The starting design is a 63-residue minibinder set against a PqqD family protein from Intrasporangium sp.

Target sequence: MTDDVVRATPLVDLLEVDDGAVVLIEDGDGARVLKVSAVARTILSLTQGGATLRSIGVELSARFGTPGEETVEAAVSALVEELARQGLVEVQRGG

Starting design: MKKIIRELIIEIAKAPQKEVLEILKKFEEKGIIKLIKVYEVKIDKNSPWNGLLESVYDIEILD

Computed backbone of the complex, before any changes:
């Protein structure tokens, strides 16, 4: 899990705002507009060239502090899973 | 990407969250998009690992 590589998908557009971003992606014959949090924007930025779950956890902890109720690994995995469900990242199993 | 859709994205980026739906409806009324679906997304109860998504809007781009 921690060696899995996360890559941001190609975005039609991303505009940064003070505490997040607005993202436009293609979704079949239409499009999807997402307003994302600062944590999500950070993950998207970190994963442009690919990043391991481990390195994402290190950087998120450094910028935002550690999660209160779970391990950094579990928290990062959950965040990345949600981004993947929305089509914002892809996960490549560690190798 | 069409210039008019870039304008939509810029307007959404500049607006408070509560105004985003009104912006989308304005562009829909002008025939630029069709608003297909609005998704309610979870907000995590704990900062800074609170939820990733504030809102999601599926649209069809017209013209």
């Amino acid at each position: 899990m921690t060696d899995d590589v996360v890559r941001a998908t190609p975005l039609v557009d991303l505009l940064e705002v003070d505490d997040g971003a607005v993202v436009l992606i293609e979704d079949g014959d239409g499009a999807r507009v997402l307003k994302v949090s600062a944590v999500a924007r950070t993950i998207l930025s970190l994963t442009q060239g690919g990043a391991t779950l481990r390195s994402i956890g290190v950087e998120l902890s450094a910028r935002f502090g550690t999660p209160g109720e779970e391990t950094v690994e579990a928290a990062v995995s959950a965040l990345v899973e949600e981004l993947a469900r929305q089509g914002l990242v892809e996960v490549q199993r560690g190798g | 990407m069409k210039k008019i859709i870039r304008e939509l994205i810029i307007e959404i980026a500049k607006a408070p969250q509560k105004e985003v739906l009104e912006i989308l409806k304005k562009f829909e009324e002008k025939g630029i998009i069709k608003l297909i679906k609005v998704y309610e997304v979870k907000i995590d109860k704990n900062s800074p690992w609170n939820g990733l998504l504030e809102s999601v809007y599926d649209i069809e781009i017209l013209d």

The binder's second strand pairs with a target strand through backbone hydrogen bonds to target Ala31, Val33 and Lys35. Its first helix lies across the target's sheet, while a loop sets binder Trp49 and Leu52 against the target's helices.

All structures and binding outcomes here come from computation, not laboratory measurement. Each design is made from the best so far, called the reference, and its changes are carried forward only if it improves on that reference. Residues belong to the binder unless marked as the target's.

## Design 1: position 13

Alanine 13, which rests on target Leu15 and Val22 from the first helix, changes to leucine. What this produces is much weaker predicted binding. Leu13 touches the same two residues, but nearby Ile10 loses target Leu15. The helix probably lies too close to the sheet here to accept a larger side chain.

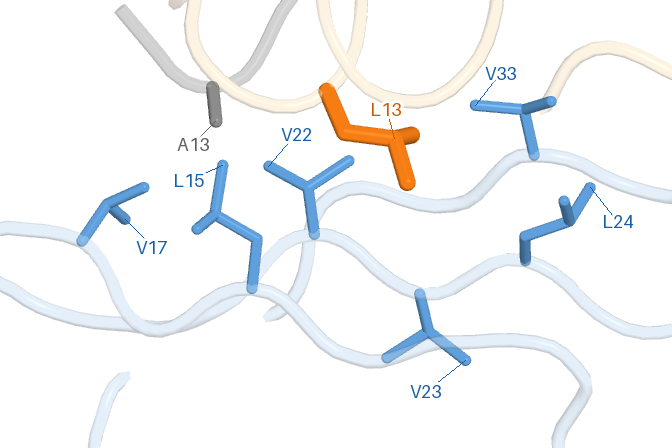
Alanine 13 to leucine near target Leu15, Val17 and Val22, with the old side chain gray, the new one orange and target residues blue. These views use one predicted model apiece and draw its polar contacts as dashes; the description keeps to bonds found in a majority of the models.

## Design 2: position 5

Isoleucine 5, which only grazes target Leu24, changes to lysine. On the prediction, I'd call this a loser for binding. Lys5 meets target Leu24 and forms a salt bridge with target Glu26, while Ala13 leaves target Val22. An exposed ion pair may be too little reward for unsettling the helix.

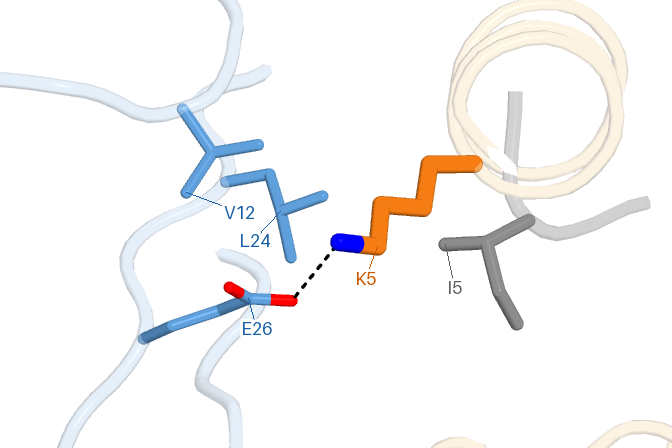
Isoleucine 5 to lysine, with target Val12, Leu24 and Glu26.

## Design 3: positions 39, 49 and 52

The changes are tyrosine 39 to glutamine, tryptophan 49 to serine and leucine 52 to tryptophan. Tyr39 hydrogen-bonds to target Arg32. Trp49 nestles among target Leu60, Pro67, Ala75, Val76 and Leu79, and Leu52 among target Val39, Ala40, Leu79, Glu82 and Leu83.

Upon these changes, the complex is predicted to form far less readily. All three new residues merely skim the target, and the loop's hydrogen bonds to target Ser37 disappear. Serine probably leaves a hydrophobic pocket empty while tryptophan overfills its neighbor, though the effects cannot be separated.

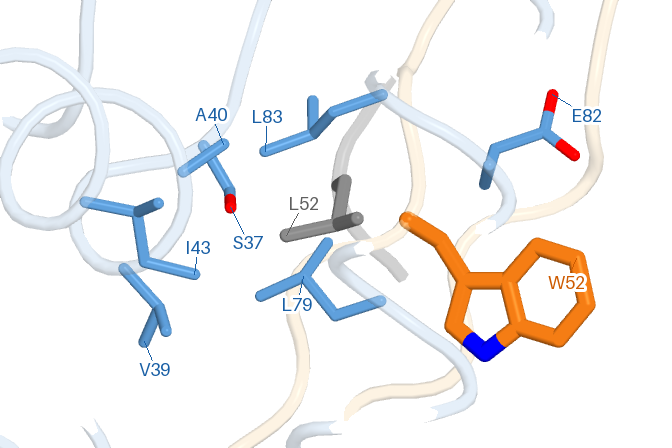
Leucine 52 to tryptophan, with target Ser37, Ala40, Leu79 and Leu83.

## Design 4: positions 1, 5 and 20

This design changes methionine 1 to phenylalanine, isoleucine 5 to valine and valine 20 to isoleucine. Met1 lies on target Val12 and Asp13, while the other two brush target Leu24 and Lys35, respectively. Our model suggests that the combination hinders recognition. Phe1 keeps only target Val12, Val5 settles on target Leu24, and Ile20 stays peripheral. Glu54 gains a salt bridge to target Lys35, so the contacts offer no clear explanation.

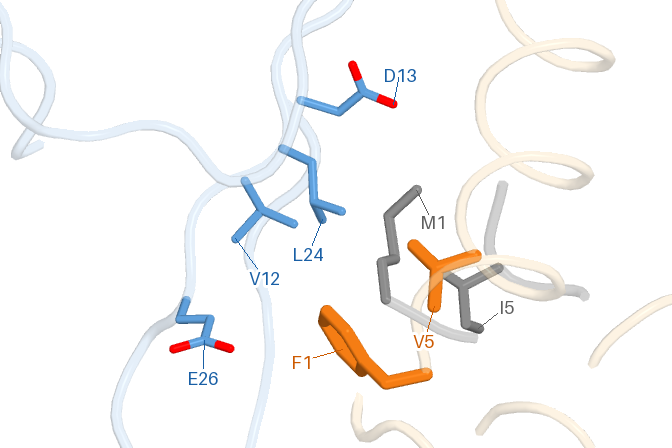
Methionine 1 to phenylalanine and isoleucine 5 to valine, with target Val12, Asp13 and Leu24.

## Design 5: positions 6, 53 and 57

The changes are arginine 6 to isoleucine, leucine 53 to proline and tyrosine 57 to glutamine. Arg6 forms a salt bridge with target Asp13, Leu53 touches target Gln86, and Tyr57 pairs backbones with target Val33. It seems from the modelling that this variant binds far less strongly than the reference. No reliable placement emerges. Removing the charge or constraining the loop with proline could each contribute.

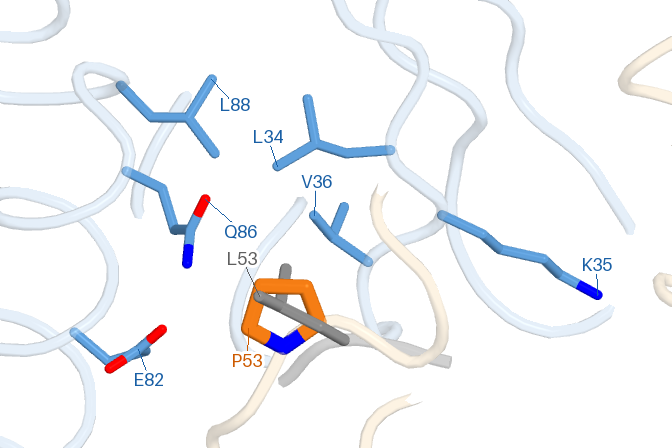
Leucine 53 to proline, with target Leu34, Val36 and Gln86.

## Design 6: positions 13, 51 and 55

Alanine 13 changes to leucine, glycine 51 to lysine and serine 55 to isoleucine. Ala13 touches target Leu15 and Val22, while the backbones of Gly51 and Ser55 bond to target Ser37 and Lys35, respectively. What the set produces is far weaker computed binding. The binder's position is too uncertain for contacts to be read. Leu13, already harmful alone, is a likely contributor.

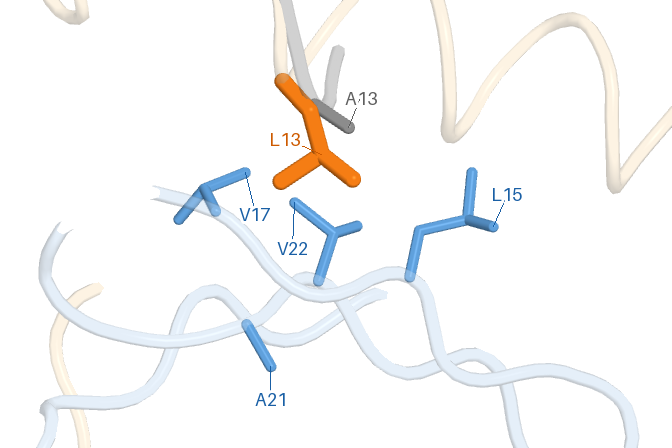
Alanine 13 to leucine, laid onto the reference's pose, with target Leu15, Val17 and Val22.

## Design 7: position 57

Tyrosine 57, whose backbone pairs with target Val33, changes to methionine. I'd call this about neutral for predicted binding. Met57 keeps the pairing and leans on target Val33 and Leu34, while Ala13 loses target Leu15. The backbone may matter more here than the side chain. The reference stays.

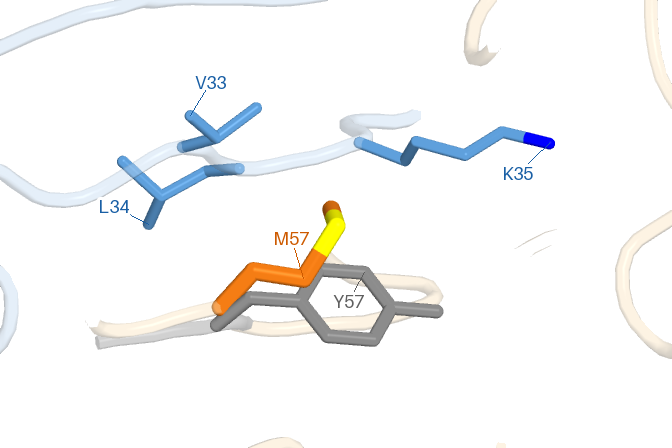
Tyrosine 57 to methionine, with target Val33, Leu34 and Lys35.

## Design 8: position 58

Aspartate 58 changes to alanine. The aspartate forms a salt bridge with target Arg32 but also lies near the like charge of target Asp27. Upon this change, the complex is expected to form less readily. Ala58 hardly reaches target Ala31 and Arg32, and the lost attraction apparently outweighs any relief from repulsion.

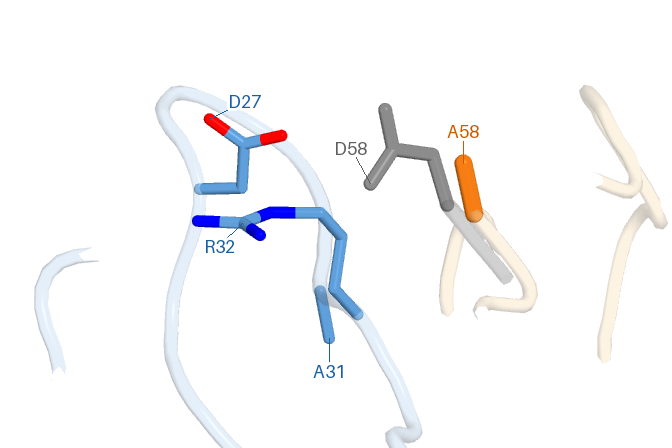
Aspartate 58 to alanine, with target Asp27, Ala31 and Arg32.

## Design 9: positions 1, 52 and 61

The changes are methionine 1 to tyrosine, leucine 52 to isoleucine and isoleucine 61 to threonine. Met1 touches target Val12 and Asp13, Leu52 sits between the target's helices, and Ile61 meets target Ala31. Our model suggests that recognition is essentially unaffected. Tyr1 and Thr61 make no lasting contact, while Ile52 keeps the backbone pairing with target Ser37 and most of leucine's packing. The chain ends probably contribute little.

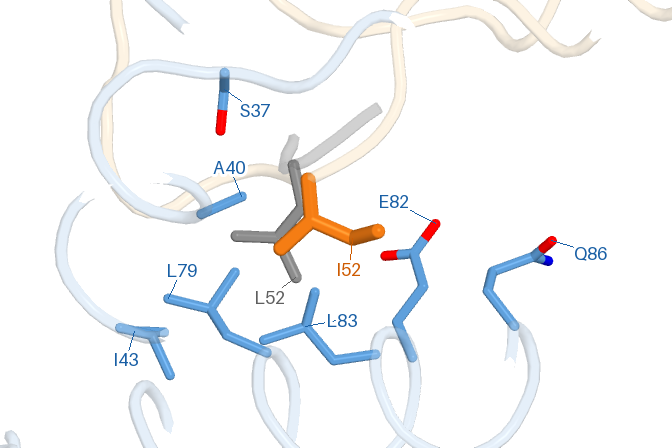
Leucine 52 to isoleucine, with target Ser37, Ala40, Leu79 and Leu83.

## Design 10: position 55

Serine 55, paired through its backbone with target Lys35, changes to valine. In the prediction, this variant seems to bind less strongly than the reference. The pairing survives, but Glu54 no longer lies against target Lys35. Valine generally suits strands, yet its branched side chain may crowd this spot.

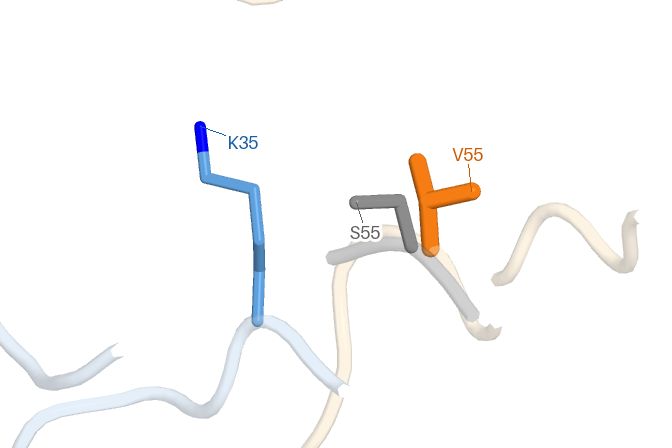
Serine 55 to valine, beside target Lys35.

## Design 11: positions 52, 54 and 55

Leucine 52 changes to phenylalanine, glutamate 54 to tyrosine and serine 55 to asparagine. Leu52 bonds to target Ser37 from its pocket, and the other two pair with target Lys35. What these changes produce is weaker modelled binding. Tyr54 reaches target Val36, Glu82 and Gln86, and Asn55 stays paired, but positions 52 and 54 lose their backbone bonds. The rings may pry the main chains apart.

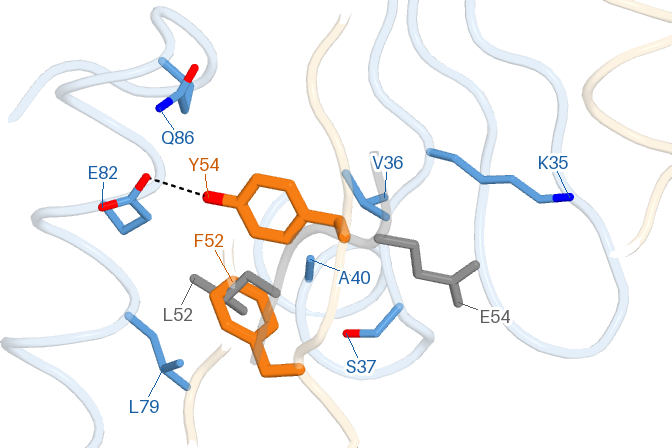
Leucine 52 to phenylalanine and glutamate 54 to tyrosine, with target Lys35, Ser37, Leu79 and Glu82.

## Design 12: position 53

Leucine 53, a loop residue resting on target Gln86, changes to valine. I'd call the computed effect on binding roughly neutral. The shorter Val53 only brushes target Gln86 and its surroundings, which suggests that this contact is dispensable.

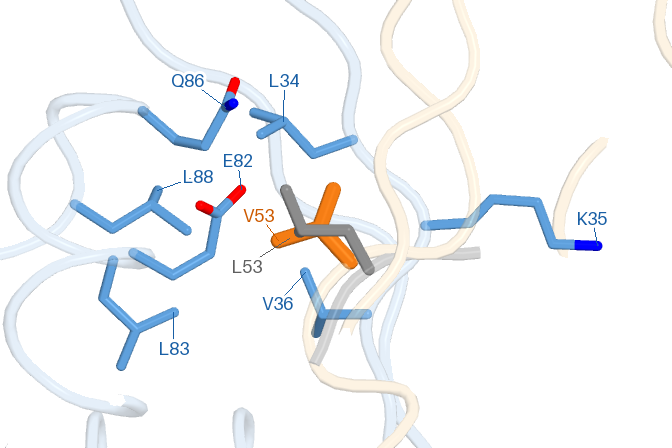
Leucine 53 to valine, with target Leu34, Val36 and Gln86.

## Design 13: position 56

Valine 56, which lies against target Arg32 and Leu34, changes to tryptophan. Upon this change, the modelled complex forms less readily. Trp56 keeps both contacts and adds target Gln86, while Tyr39 loses its bond to target Arg32. The ring's bulk may strain the fit of the paired strands despite its wider reach.

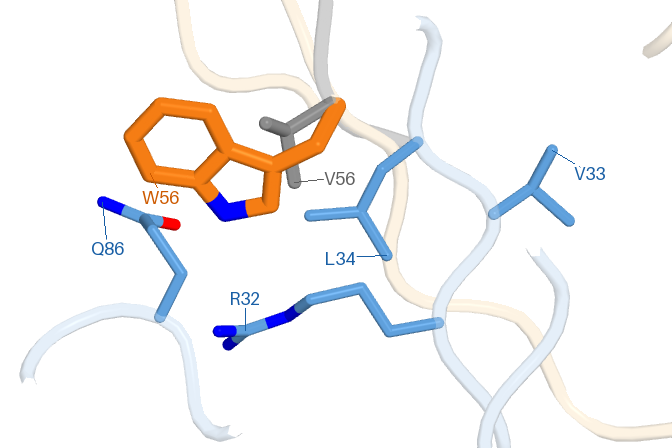
Valine 56 to tryptophan, with target Arg32, Leu34 and Gln86.

## Design 14: positions 20, 45 and 55

The changes are valine 20 to isoleucine, lysine 45 to arginine and serine 55 to threonine. Val20 grazes target Lys35, Ser55 pairs with it, and Lys45 has no regular partner. Our model suggests that together they greatly hinder recognition. Ile20 stays marginal, Arg45 forms a salt bridge with target Glu70, and Thr55 stays paired. As with Val55, Glu54 loses its packing against target Lys35, so branching at 55 is again a suspect.

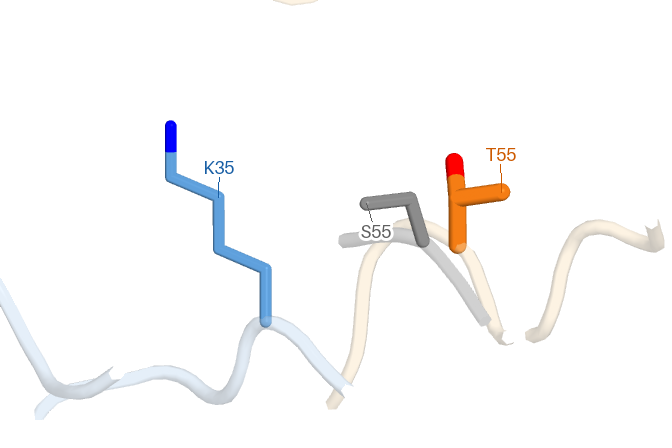
Serine 55 to threonine, beside target Lys35.

## Design 15: position 55

Serine 55, with its backbone bond to target Lys35, changes to alanine. It seems that this variant binds more strongly than the reference in the prediction. The bond persists, Trp49 adds packing against target Gly65, and Tyr57 meets target Val33, as it also does in several poorer designs. Tyr39 releases target Arg32, so that bond appears inessential. Since every larger residue tried at 55 belongs to a poorer design, a small nonpolar one probably fits best. This design becomes the reference.

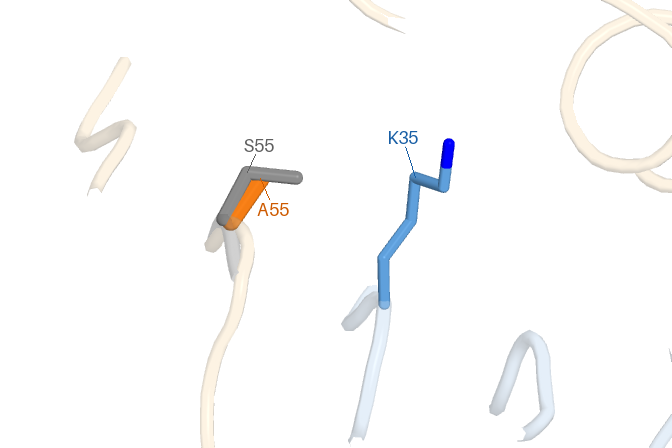
Serine 55 to alanine, beside target Lys35.

## Design 16: positions 13, 52 and 56

Alanine 13 changes to glycine, leucine 52 to threonine and valine 56 to alanine. In the reference, Ala13 touches target Val22, Leu52 fills the pocket beside target Glu82, and Val56 meets target Arg32 and Leu34. What the three produce is tighter predicted binding.

Thr52 retains the backbone bond to target Ser37 and contact with target Ala40, Leu79 and Leu83, and adds hydrogen bonds to target Glu82. Gly13 and Ala56 make only glancing contact. With a methyl and a hydroxyl, threonine plausibly suits a greasy pocket with a polar rim, although no single change can take the credit. All three join Ala55 in the new reference.

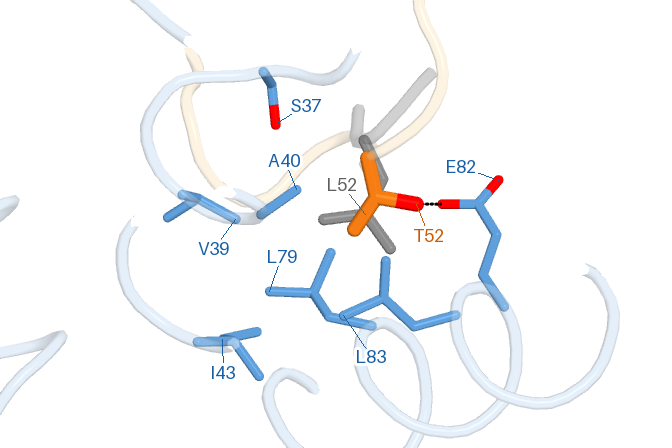
Leucine 52 to threonine, with target Ser37, Ala40, Leu79 and Glu82.

## Design 17: positions 45, 52 and 53

The changes are lysine 45 to arginine, threonine 52 to isoleucine and leucine 53 to lysine. Lys45 now has a salt bridge with target Asp19, Thr52 bonds to target Ser37 and Glu82, and Leu53 touches target Leu34 and Gln86. I'd call this set a predicted loser for binding.

Arg45 finds no stable partner, and Ile52 loses threonine's hydrogen bonds. Lys53 takes over both the bridge to target Asp19 and Glu54's backbone pairing with target Lys35, suggesting that the segment slips out of register.

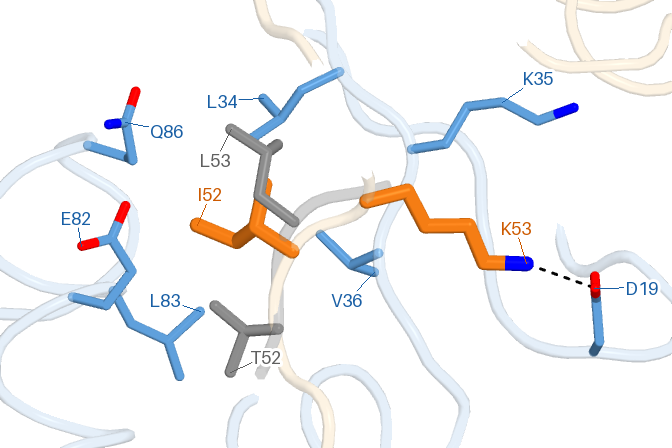
Threonine 52 to isoleucine and leucine 53 to lysine, with target Asp19, Lys35 and Glu82.

## Design 18: positions 52, 57 and 58

Threonine 52 changes to leucine, tyrosine 57 to valine and aspartate 58 to tryptophan. The old side chains engage target Glu82, Val33 and Arg32, respectively. Upon these changes, the complex is predicted to form much less readily. Backbone pairing holds, but Leu52 makes no hydrogen bond to target Glu82, Val57 loses the packing against target Val33, and Trp58 lies on target Arg32 without a salt bridge. The missing polar interactions are a likely cause.

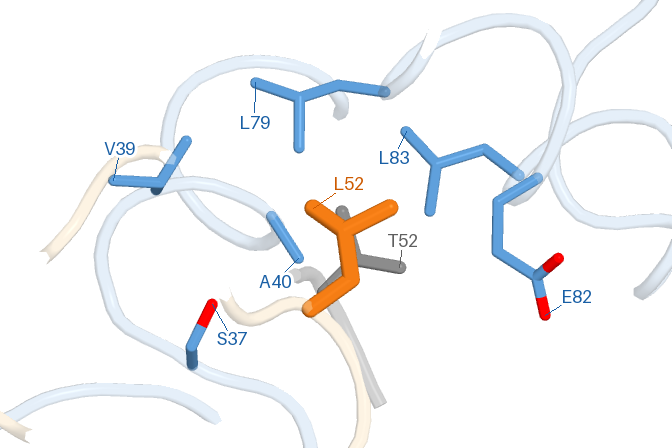
Threonine 52 to leucine, with target Ser37, Leu79, Glu82 and Leu83.

## The resulting design

The best overall is design 16, which carries alanine 13 to glycine, leucine 52 to threonine, serine 55 to alanine and valine 56 to alanine. Its interface is predicted with confidence.

Final sequence: MKKIIRELIIEIGKAPQKEVLEILKKFEEKGIIKLIKVYEVKIDKNSPWNGTLEAAYDIEILD

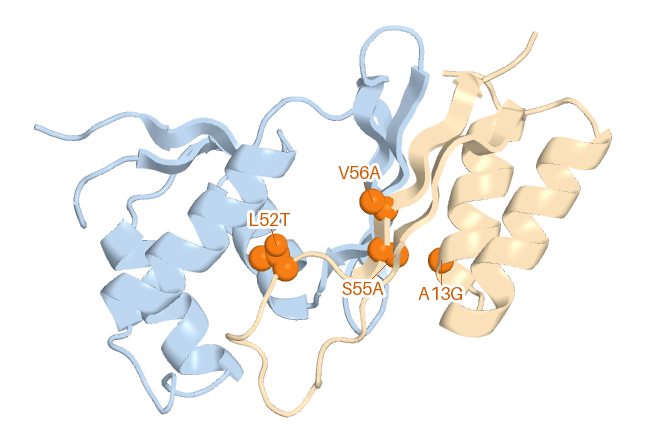
The whole final complex, with the target pale blue, the binder pale orange and side chains that differ from the start as orange spheres.

The predictions favor a binder that extends the target's sheet, pairing the backbone at positions 54, 55, 57 and 59 with target Lys35, Val33 and Ala31, and at 51 and 52 with target Ser37. Trp49 appears to be the main hydrophobic anchor, though it is never varied alone. Position 52 suits a modest side chain, with threonine reaching target Glu82 in the best design. Aspartate is favored at 58, opposite target Arg32. The first helix contributes Arg6 opposite target Asp13, and nonpolar Ile9 and Ile12 over target Val22.

Small residues are favored where the chains seem to lie close: alanine at 55, glycine or alanine at 13, and alanine or valine at 56. Valine at 53 and methionine at 57 are tolerated. The predictions discourage bulk at 13, 55 and 56 and, on the evidence of combined changes, aromatic rings at 52 or new side-chain contacts gained at the cost of backbone pairing.